User: How can a binder cover a surface where oily, aromatic side chains lie among arginines and aspartates, whose charges are costly to bury? That is the problem at this site on a Sphingomonas DUF3598 domain-containing protein.

Target: MPNMLRHAGEWEGTYTHLARDGSLIDRHRTWTLCEFPASGEFAYIQSNRMTWDDGRVVERSFGGVFRDGMLHWDTDRFIGYGWETHCGSVMLRLDRKDSPGDHFVEIIHLSDDGTTRARTWQWFEQGVPTRRTLCDEVRVG

Starting nanobody: QLQLVESGGGLVQAGGSMRLSCAASRNIDHMEVGWHRQAPGKQRELVAKILSTLPIYADSVKGRFTISRDNTKNTVYLQMNSLKVEDTAVYYCAAGYLGSLEVYWGQGTQVTVSS

This is the structural model for those sequences.
Amino acid sequence: MPNMLRHAGEWEGTYTHLARDGSLIDRHRTWTLCEFPASGEFAYIQSNRMTWDDGRVVERSFGGVFRDGMLHWDTDRFIGYGWETHCGSVMLRLDRKDSPGDHFVEIIHLSDDGTTRARTWQWFEQGVPTRRTLCDEVRVG
Amino acid sequence: QLQLVESGGGLVQAGGSMRLSCAASRNIDHMEVGWHRQAPGKQRELVAKILSTLPIYADSVKGRFTISRDNTKNTVYLQMNSLKVEDTAVYYCAAGYLGSLEVYWGQGTQVTVSS
Repeated sequence: MPNMLRHAGEWEGTYTHLARDGSLIDRHRTWTLCEFPASGEFAYIQSNRMTWDDGRVVERSFGGVFRDGMLHWDTDRFIGYGWETHCGSVMLRLDRKDSPGDHFVEIIHLSDDGTTRARTWQWFEQGVPTRRTLCDEVRVG
Repeated sequence: QLQLVESGGGLVQAGGSMRLSCAASRNIDHMEVGWHRQAPGKQRELVAKILSTLPIYADSVKGRFTISRDNTKNTVYLQMNSLKVEDTAVYYCAAGYLGSLEVYWGQGTQVTVSS
């Protein structure tokens, strides 16, 4: 996954969660750190800080392992994998462990100069497409 | 950092009713919340969840169980009616943020339905 390495660093952006009809469910800021350790348990570590206008702050980290040419995640809430398209986009499919039959698919587009990325999530509940999550990020480090 | 504490479990006769409560240590306004259960020797399964306005129920409990939330009290409820012996399980409260890969779990409350 050579294009995934270009995502290394710090990103800031806004998460926008939309209902199926396009109405706003929630919006918050995000700070994201993408790391690729040379050794240890995880080949990829992501740290997130979510911040709402009412002052709520939530911080989380999780790791992925590289196996069979893909990144794999197994967290408390999600299990799945990520891969690269032949055009260099990053794709993820994560299934909900806490709600079997539910999953999302995310596509991540990195700009040619590596300074911006757009992340788009389609959520599915029992096989039916539902809400979407949009995240537009700029590199800050 | 969010803590969830279930209460209201216990022993009840088949056909009876019981209400479970889940108190959250912080407000739950930005979260999907739900109830799961685990019977002896079985995997934990979803019972009910609610995101925004529409609850979703497992087929085995539809029409008998009702999930609700009171965000002013940071509390999630499960009203269980027409209880069956098959509903015997430890019931867990769960909550998670929409963009998070992590979930908060309570410690569980035992529900035992006797014939």

Advisor: It has to match shape and charge together. All structures and binding changes discussed here are computed, with no measurement to confirm them. Mutations always refer to the binder, which is numbered sequentially rather than by an antibody scheme.

User: In CDR3, binder Ser100 makes a backbone hydrogen bond to target Arg77. What is the verdict on Ser100Asn: tighter, looser or the same?

Advisor: Far looser, by prediction. No reliable bound arrangement emerges. Asparagine could keep a backbone bond, so its larger side chain may be the problem.

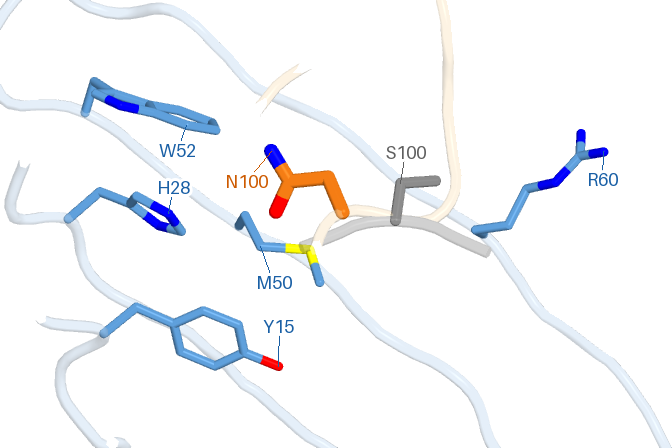
Ser100Asn, with the old side chain gray, the new one orange, and target residues including Tyr15, Met50 and Trp52 blue. Throughout, dashed lines are the polar contacts of just the one model drawn; the discussion ignores those that don't recur across predictions.

User: Binder His30 hydrogen-bonds to target Asp26, Trp52 and Asp54; Leu101 nestles among target Phe62, Phe78, Leu94 and Phe104; Tyr104 bonds to target Arg60. Does His30Phe+Leu101Asp+Tyr104Glu gain or lose affinity?

Advisor: It loses a great deal of predicted affinity, leaving no credible complex. Burying aspartate in an oily pocket is a likely cost, though any of the three could contribute.

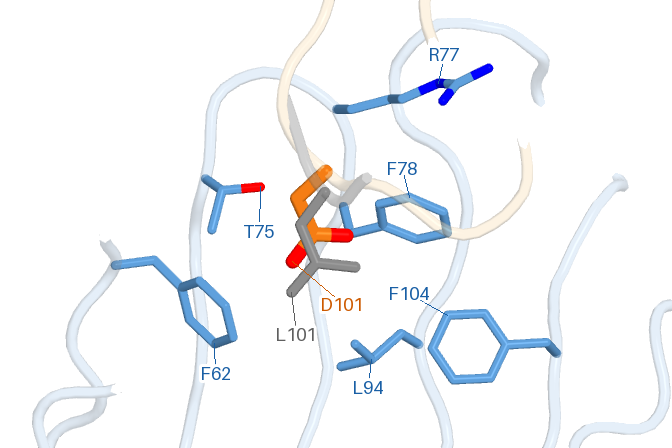
Leu101Asp, overlaid on the earlier pose, with target Phe62, Phe78 and Leu94.

User: Binder Arg26 and Asn27 adjoin target Arg56, Glu32 forms salt bridges with target Arg77 and Arg96, and Leu98 rests on target His17. Does Arg26Gln+Asn27Ser+Glu32Arg+Leu98Tyr bind better or worse?

Advisor: Much worse in the modelling, with no dependable placement. I suspect the charge reversal, which would point an arginine at two target arginines, but it is not isolated.

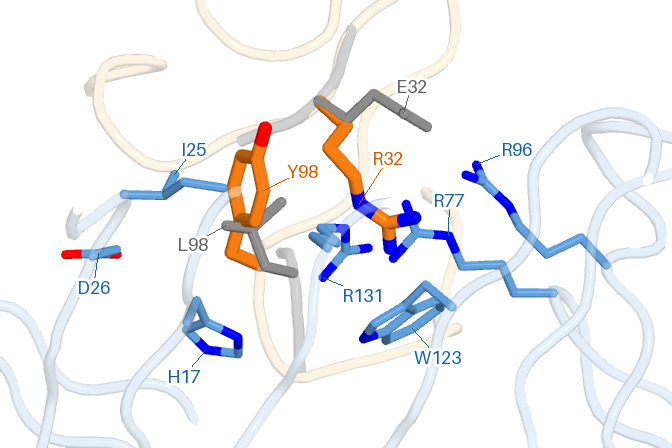
Leu98Tyr and Glu32Arg, overlaid on the earlier pose, with target His17, Arg77 and Arg96.

User: Besides hydrogen bonding, His30 in the binder's CDR1 lies against target Asp26 and Trp52. Would His30Gly make a stronger or weaker binder?

Advisor: A far weaker one is expected, and its docking is uncertain. Glycine removes the ring and adds flexibility, probably costing both packing and polar bonds.

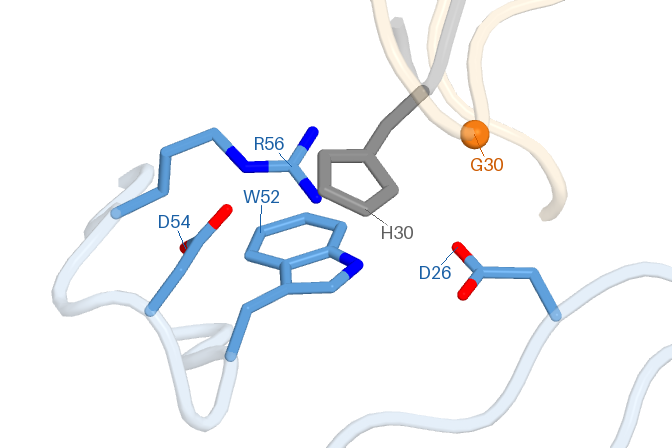
His30Gly beside target Asp26, Trp52 and Asp54.

User: Binder Val103, in CDR3, touches target Asp76 and Arg77. Is Val103Ile tighter, looser or the same?

Advisor: Tighter, as computed, so it becomes the running best. Isoleucine contacts target Arg77 and Asp98, although binder Tyr104 loses its hold on target Arg60. The extra carbon plausibly fills space between these target loops.

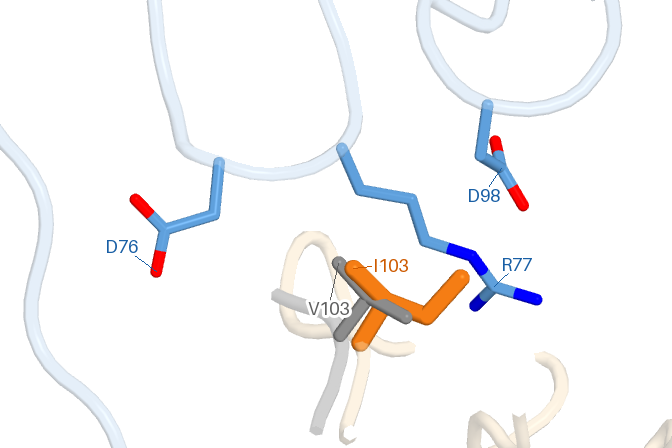
Val103Ile with target Asp76, Arg77 and Asp98.

User: Binder Asn27 and Ser100 make backbone bonds to target Arg56 and Arg77 respectively, while Gly99 grazes target His17 and Trp121. Does Asn27Gly+Gly99Ile+Ser100Phe lose or gain affinity?

Advisor: Predicted affinity falls sharply, and no convincing complex forms. Two bulky neighbors may overcrowd CDR3, consistent with the earlier Ser100Asn result.

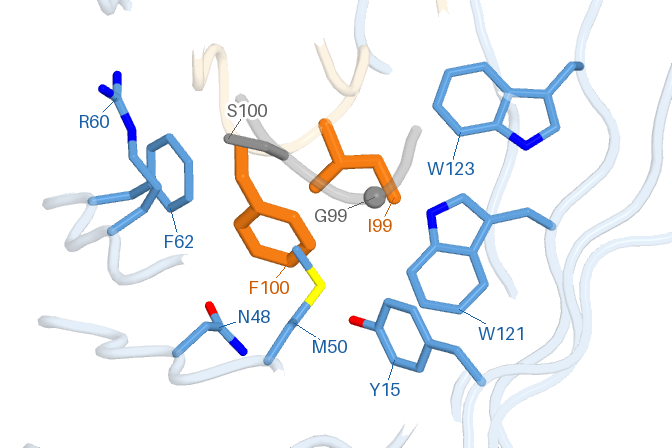
Ser100Phe and Gly99Ile near target Tyr15, Met50 and Trp121.

User: Take Asn27Arg+Leu98Ile+Leu101Tyr, where the old residues meet target Arg56, His17 and the Phe62 pocket respectively. Better or worse than the running best?

Advisor: Far worse, by prediction, with no trustworthy contacts to explain it. Arginine might repel target Arg56, isoleucine branches closer to the backbone, and tyrosine brings a hydroxyl into oily surroundings. Their effects cannot be separated.

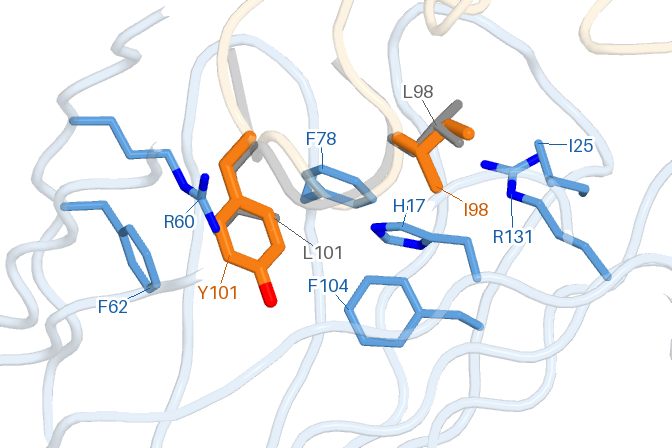
Leu101Tyr and Leu98Ile with target His17, Phe62 and Phe78.

User: Binder Leu101 now sits against target Phe62, Thr75, Phe78 and Leu94. Would you call Leu101Phe stronger or weaker?

Advisor: Stronger in the modelling, and it is carried forward. Phenylalanine keeps those neighbors and reaches target Phe104, while its backbone bonds to target Arg77 instead of Thr75. A larger nonpolar ring probably fills this aromatic pocket better.

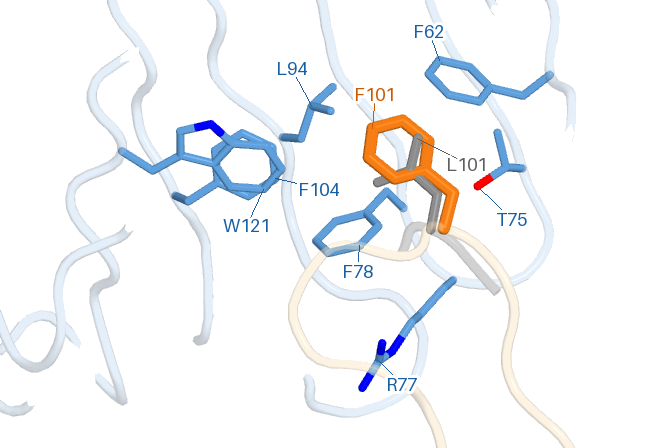
Leu101Phe among target Phe62, Phe78, Leu94 and Phe104.

User: Binder Ile56 brushes target Glu125; Tyr97 covers target Met50, Trp52 and Val58 and bonds to Arg56; Ile103 meets target Asp76, Arg77 and Asp98. Your verdict on Ile56Glu+Tyr97His+Ile103Pro?

Advisor: Much looser, as computed, with no settled binding mode. Glutamate could repel target Glu125, histidine offers less surface than tyrosine, and proline constrains the backbone.

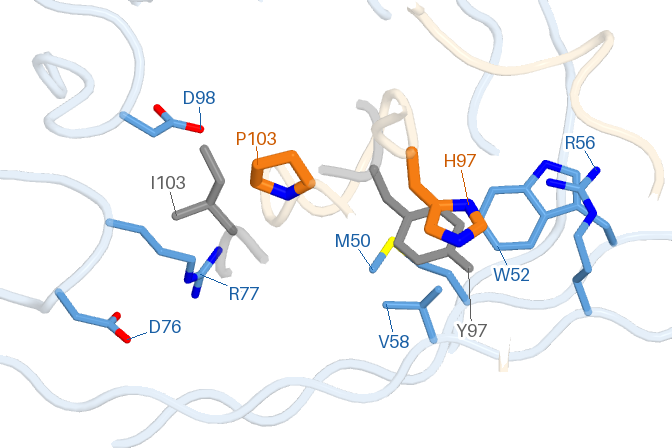
Tyr97His and Ile103Pro with target Met50, Trp52, Arg77 and Asp98.

User: Binder Leu54, in CDR2, has no lasting target contact. Does Leu54Tyr gain or lose affinity?

Advisor: Neither, by prediction, so the running best stays. Tyrosine also finds no steady partner, which probably explains the indifference.

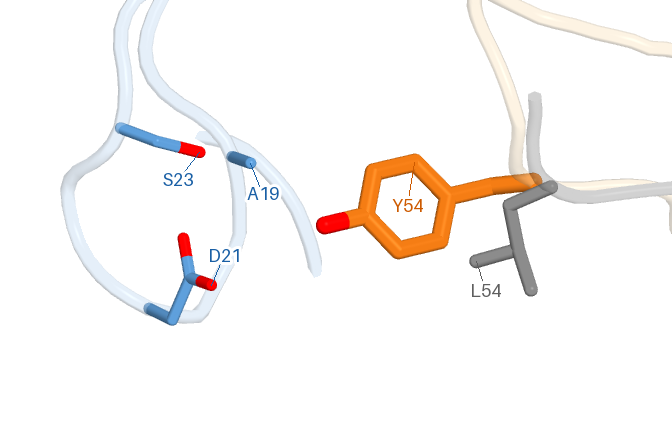
Leu54Tyr with target Ala19, Asp21 and Ser23.

User: What about Ile103Pro alone, replacing the isoleucine against target Asp76, Arg77 and Asp98? Better or worse?

Advisor: Predicted binding drops steeply, and the complex is unresolved. Proline is therefore damaging by itself, perhaps because it distorts CDR3 and gives up isoleucine's reach. Its two earlier companions remain unjudged.

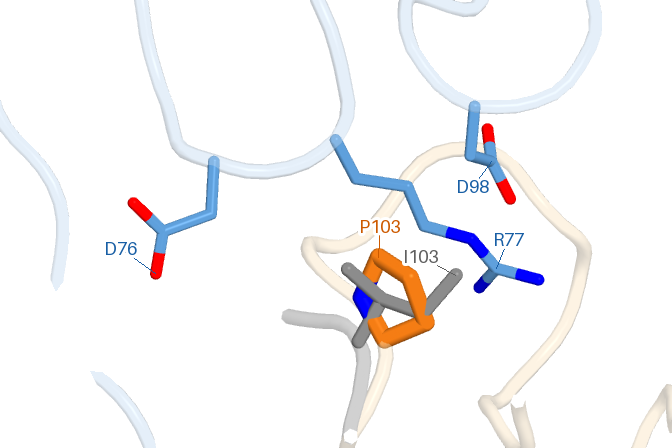
Ile103Pro, overlaid on the earlier pose, with target Asp76, Arg77 and Asp98.

User: Binder Ser52 and Leu54 lack steady contacts, while Ile56 and Gly96 skim target Glu125 and Arg77 respectively. Would Ser52Gly+Leu54Tyr+Ile56Ser+Gly96Ala be stronger or weaker?

Advisor: Stronger, as modelled, and all four join the running best. Binder Tyr54 now leans on target Ala19, and Ala96 on target Arg77. Since Leu54Tyr alone changes little, its neighbors may help position it, or the gain may come from the other mutations.

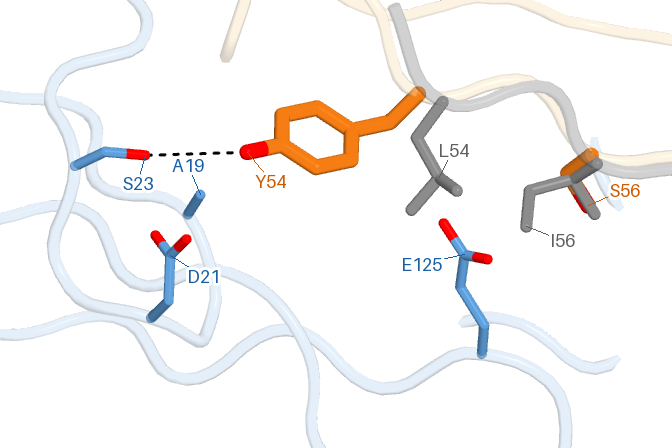
Leu54Tyr and Ile56Ser with target Ala19, Ser23 and Glu125.

User: Binder Asp29 lies near target Asp54, Ser56 grazes target Glu125, Ser100 bonds to target Arg77, and Phe101 occupies the aromatic pocket. Is Asp29Asn+Ser56Glu+Ser100Ala+Phe101Lys tighter, looser or the same?

Advisor: Far looser, by prediction, without a reliable structure. Lysine's charge in the oily pocket is my main suspect, echoing aspartate there, though neither is examined alone.

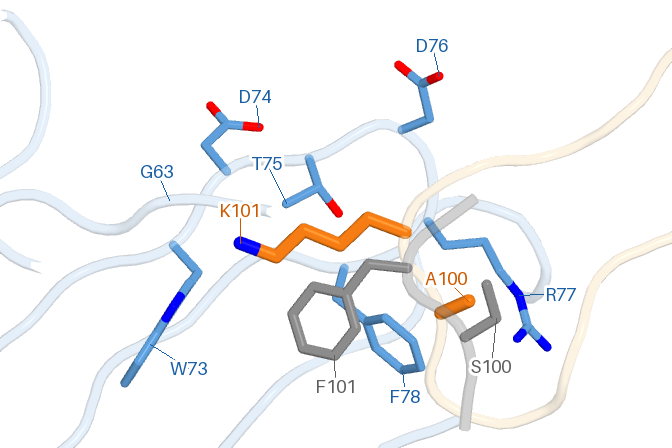
Phe101Lys and Ser100Ala, overlaid on the earlier pose, with target Trp73, Arg77 and Phe78.

User: Binder Val33 has no stable contact, Leu51 rests on target Ile25 and Arg131, and Gly99 just reaches target Arg77, Trp121 and Trp123. Does Val33Leu+Leu51Val+Gly99Ala lose or gain affinity?

Advisor: It gains predicted affinity and becomes the running best. Binder Ala99 presses against target Tyr15 and Trp121, Val51 keeps leucine's partners, and Leu33 stays uninvolved. Binder Glu32 adds a salt bridge to target Arg131, while Phe101 loses a contact with target Trp73. Alanine's methyl plausibly fills a small hollow, but the credit belongs to the set.

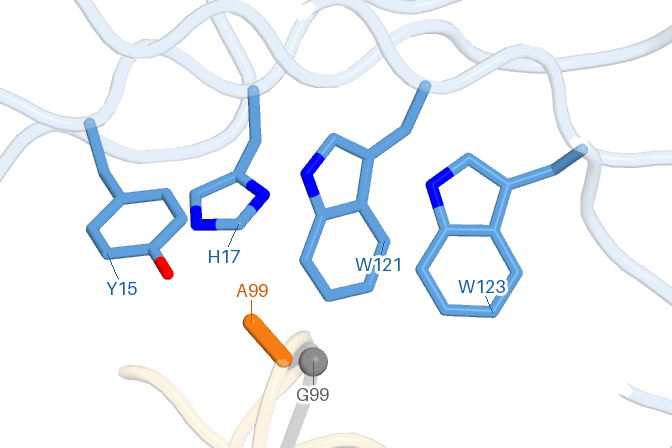
Gly99Ala with target Tyr15, His17, Trp121 and Trp123.

User: Binder Tyr54 touches target Ala19 and hydrogen-bonds to Ser23. Does Tyr54Arg bind better or worse?

Advisor: About the same, as computed, so tyrosine stays. Arginine forms a salt bridge with target Glu125, and binder Leu98 picks up target Ile25 and Arg131. The new contacts seem to offset the lost ones.

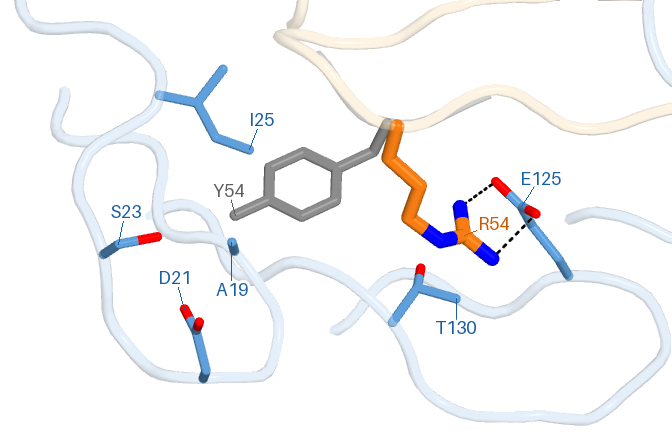
Tyr54Arg with target Ala19, Ser23 and Glu125.

User: Binder Asp29 sits near target Asp54, another negative charge. Would Asp29Ser be stronger or weaker?

Advisor: Neither; predicted binding is comparable, and aspartate stays. Serine has no steady contact, while binder Arg26 now approaches target Arg56 and Phe101 gains a backbone bond to target Thr75. One repulsion may simply replace another.

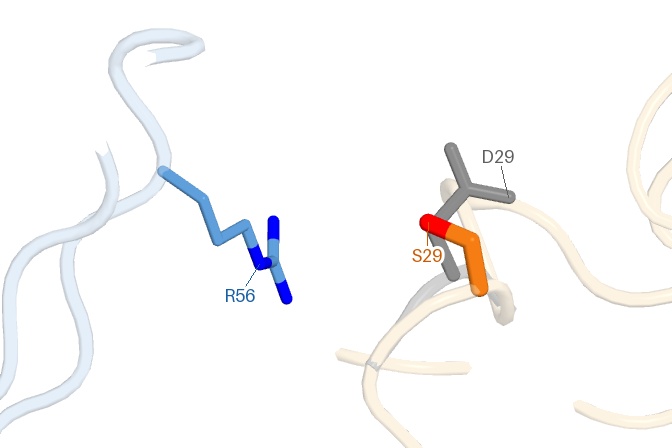
Asp29Ser with target Arg56.

User: Binder Asn27 brushes target Arg56, Tyr97 covers target Met50, Trp52 and Val58, Phe101 fills the pocket, and Ile103 meets target Arg77 and Asp98. Your verdict on Asn27Asp+Tyr97Val+Phe101Tyr+Ile103Met?

Advisor: Looser in the modelling, so it is not kept. Binder Tyr101 and Met103 preserve the packing, but Val97 loses target Met50, Val58 and the hydrogen bond to Arg56. Binder Asp27 bonds through its backbone to target Arg56, yet sits near Asp54. Lost aromatic coverage and repulsion are plausible causes.

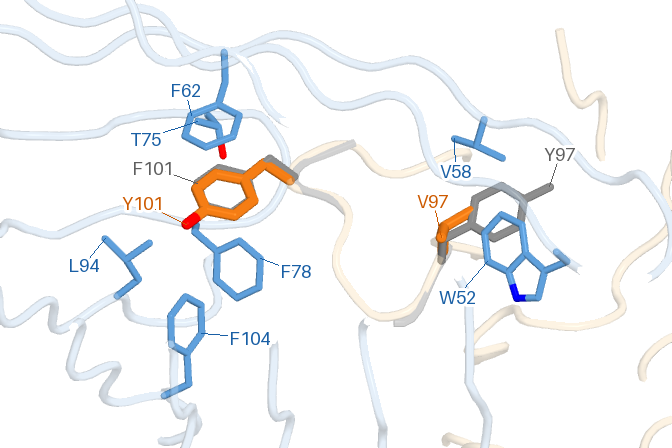
Phe101Tyr and Tyr97Val with target Trp52, Val58, Phe62 and Phe78.

User: Binder His30 still bonds to target Asp26, Trp52 and Asp54. Does His30Met gain or lose affinity?

Advisor: It loses predicted affinity. Methionine lies against target Ile25 and Asp26 without those hydrogen bonds, and binder Val51 and Tyr97 shed contacts while Asn27 and Leu98 gain some. Together with His30Gly, this suggests that bulk cannot fully replace histidine's polar ring.

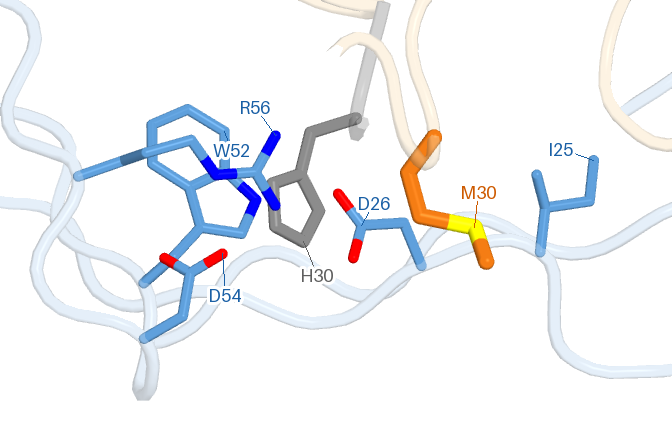
His30Met with target Ile25, Asp26, Trp52 and Asp54.

User: Which design comes out best overall?

Advisor: The one carrying Val33Leu+Leu51Val+Ser52Gly+Leu54Tyr+Ile56Ser+Gly96Ala+Gly99Ala+Leu101Phe+Val103Ile. It is predicted to bind far better than the start, with a confidently modelled interface.

Its sequence: QLQLVESGGGLVQAGGSMRLSCAASRNIDHMELGWHRQAPGKQRELVAKIVGTYPSYADSVKGRFTISRDNTKNTVYLQMNSLKVEDTAVYYCAAAYLASFEIYWGQGTQVTVSS

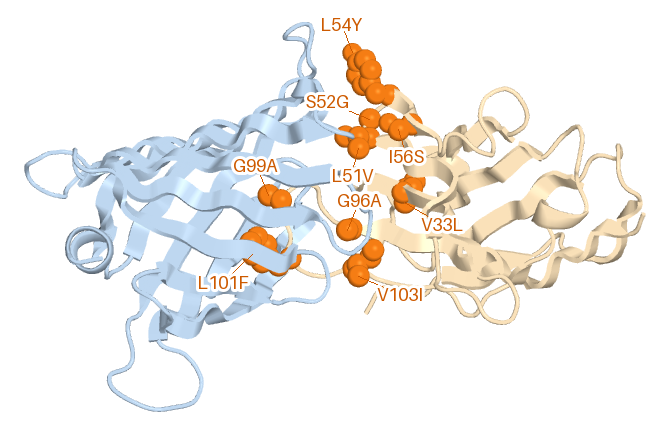
The whole final complex, with the target pale blue, the binder pale orange, and side chains that differ from the start as orange spheres.

User: What does this target want from a binder?

Advisor: The predictions favor a closely fitted CDR3: phenylalanine at 101 in the aromatic pocket, isoleucine at 103 against target Arg77 and Asp98, and a small serine at 100. Tyrosine at 97 and alanines at 96 and 99 also appear suitable, though that evidence comes from combined mutations.

Around this core, they favor polar partners: binder His30 for target Asp26, Trp52 and Asp54, and probably binder Glu32 for target Arg77, Arg96 and Arg131. Binder Lys49 pairs with target Asp102 and Glu125, but is never varied. Binder positions 29 and 54 are more forgiving.

They argue against proline at 103, asparagine at 100, and glycine or methionine at 30. Less directly, they discourage charge at 101, a positive residue at 32, a smaller side chain at 97, and bulk at 99 and 100.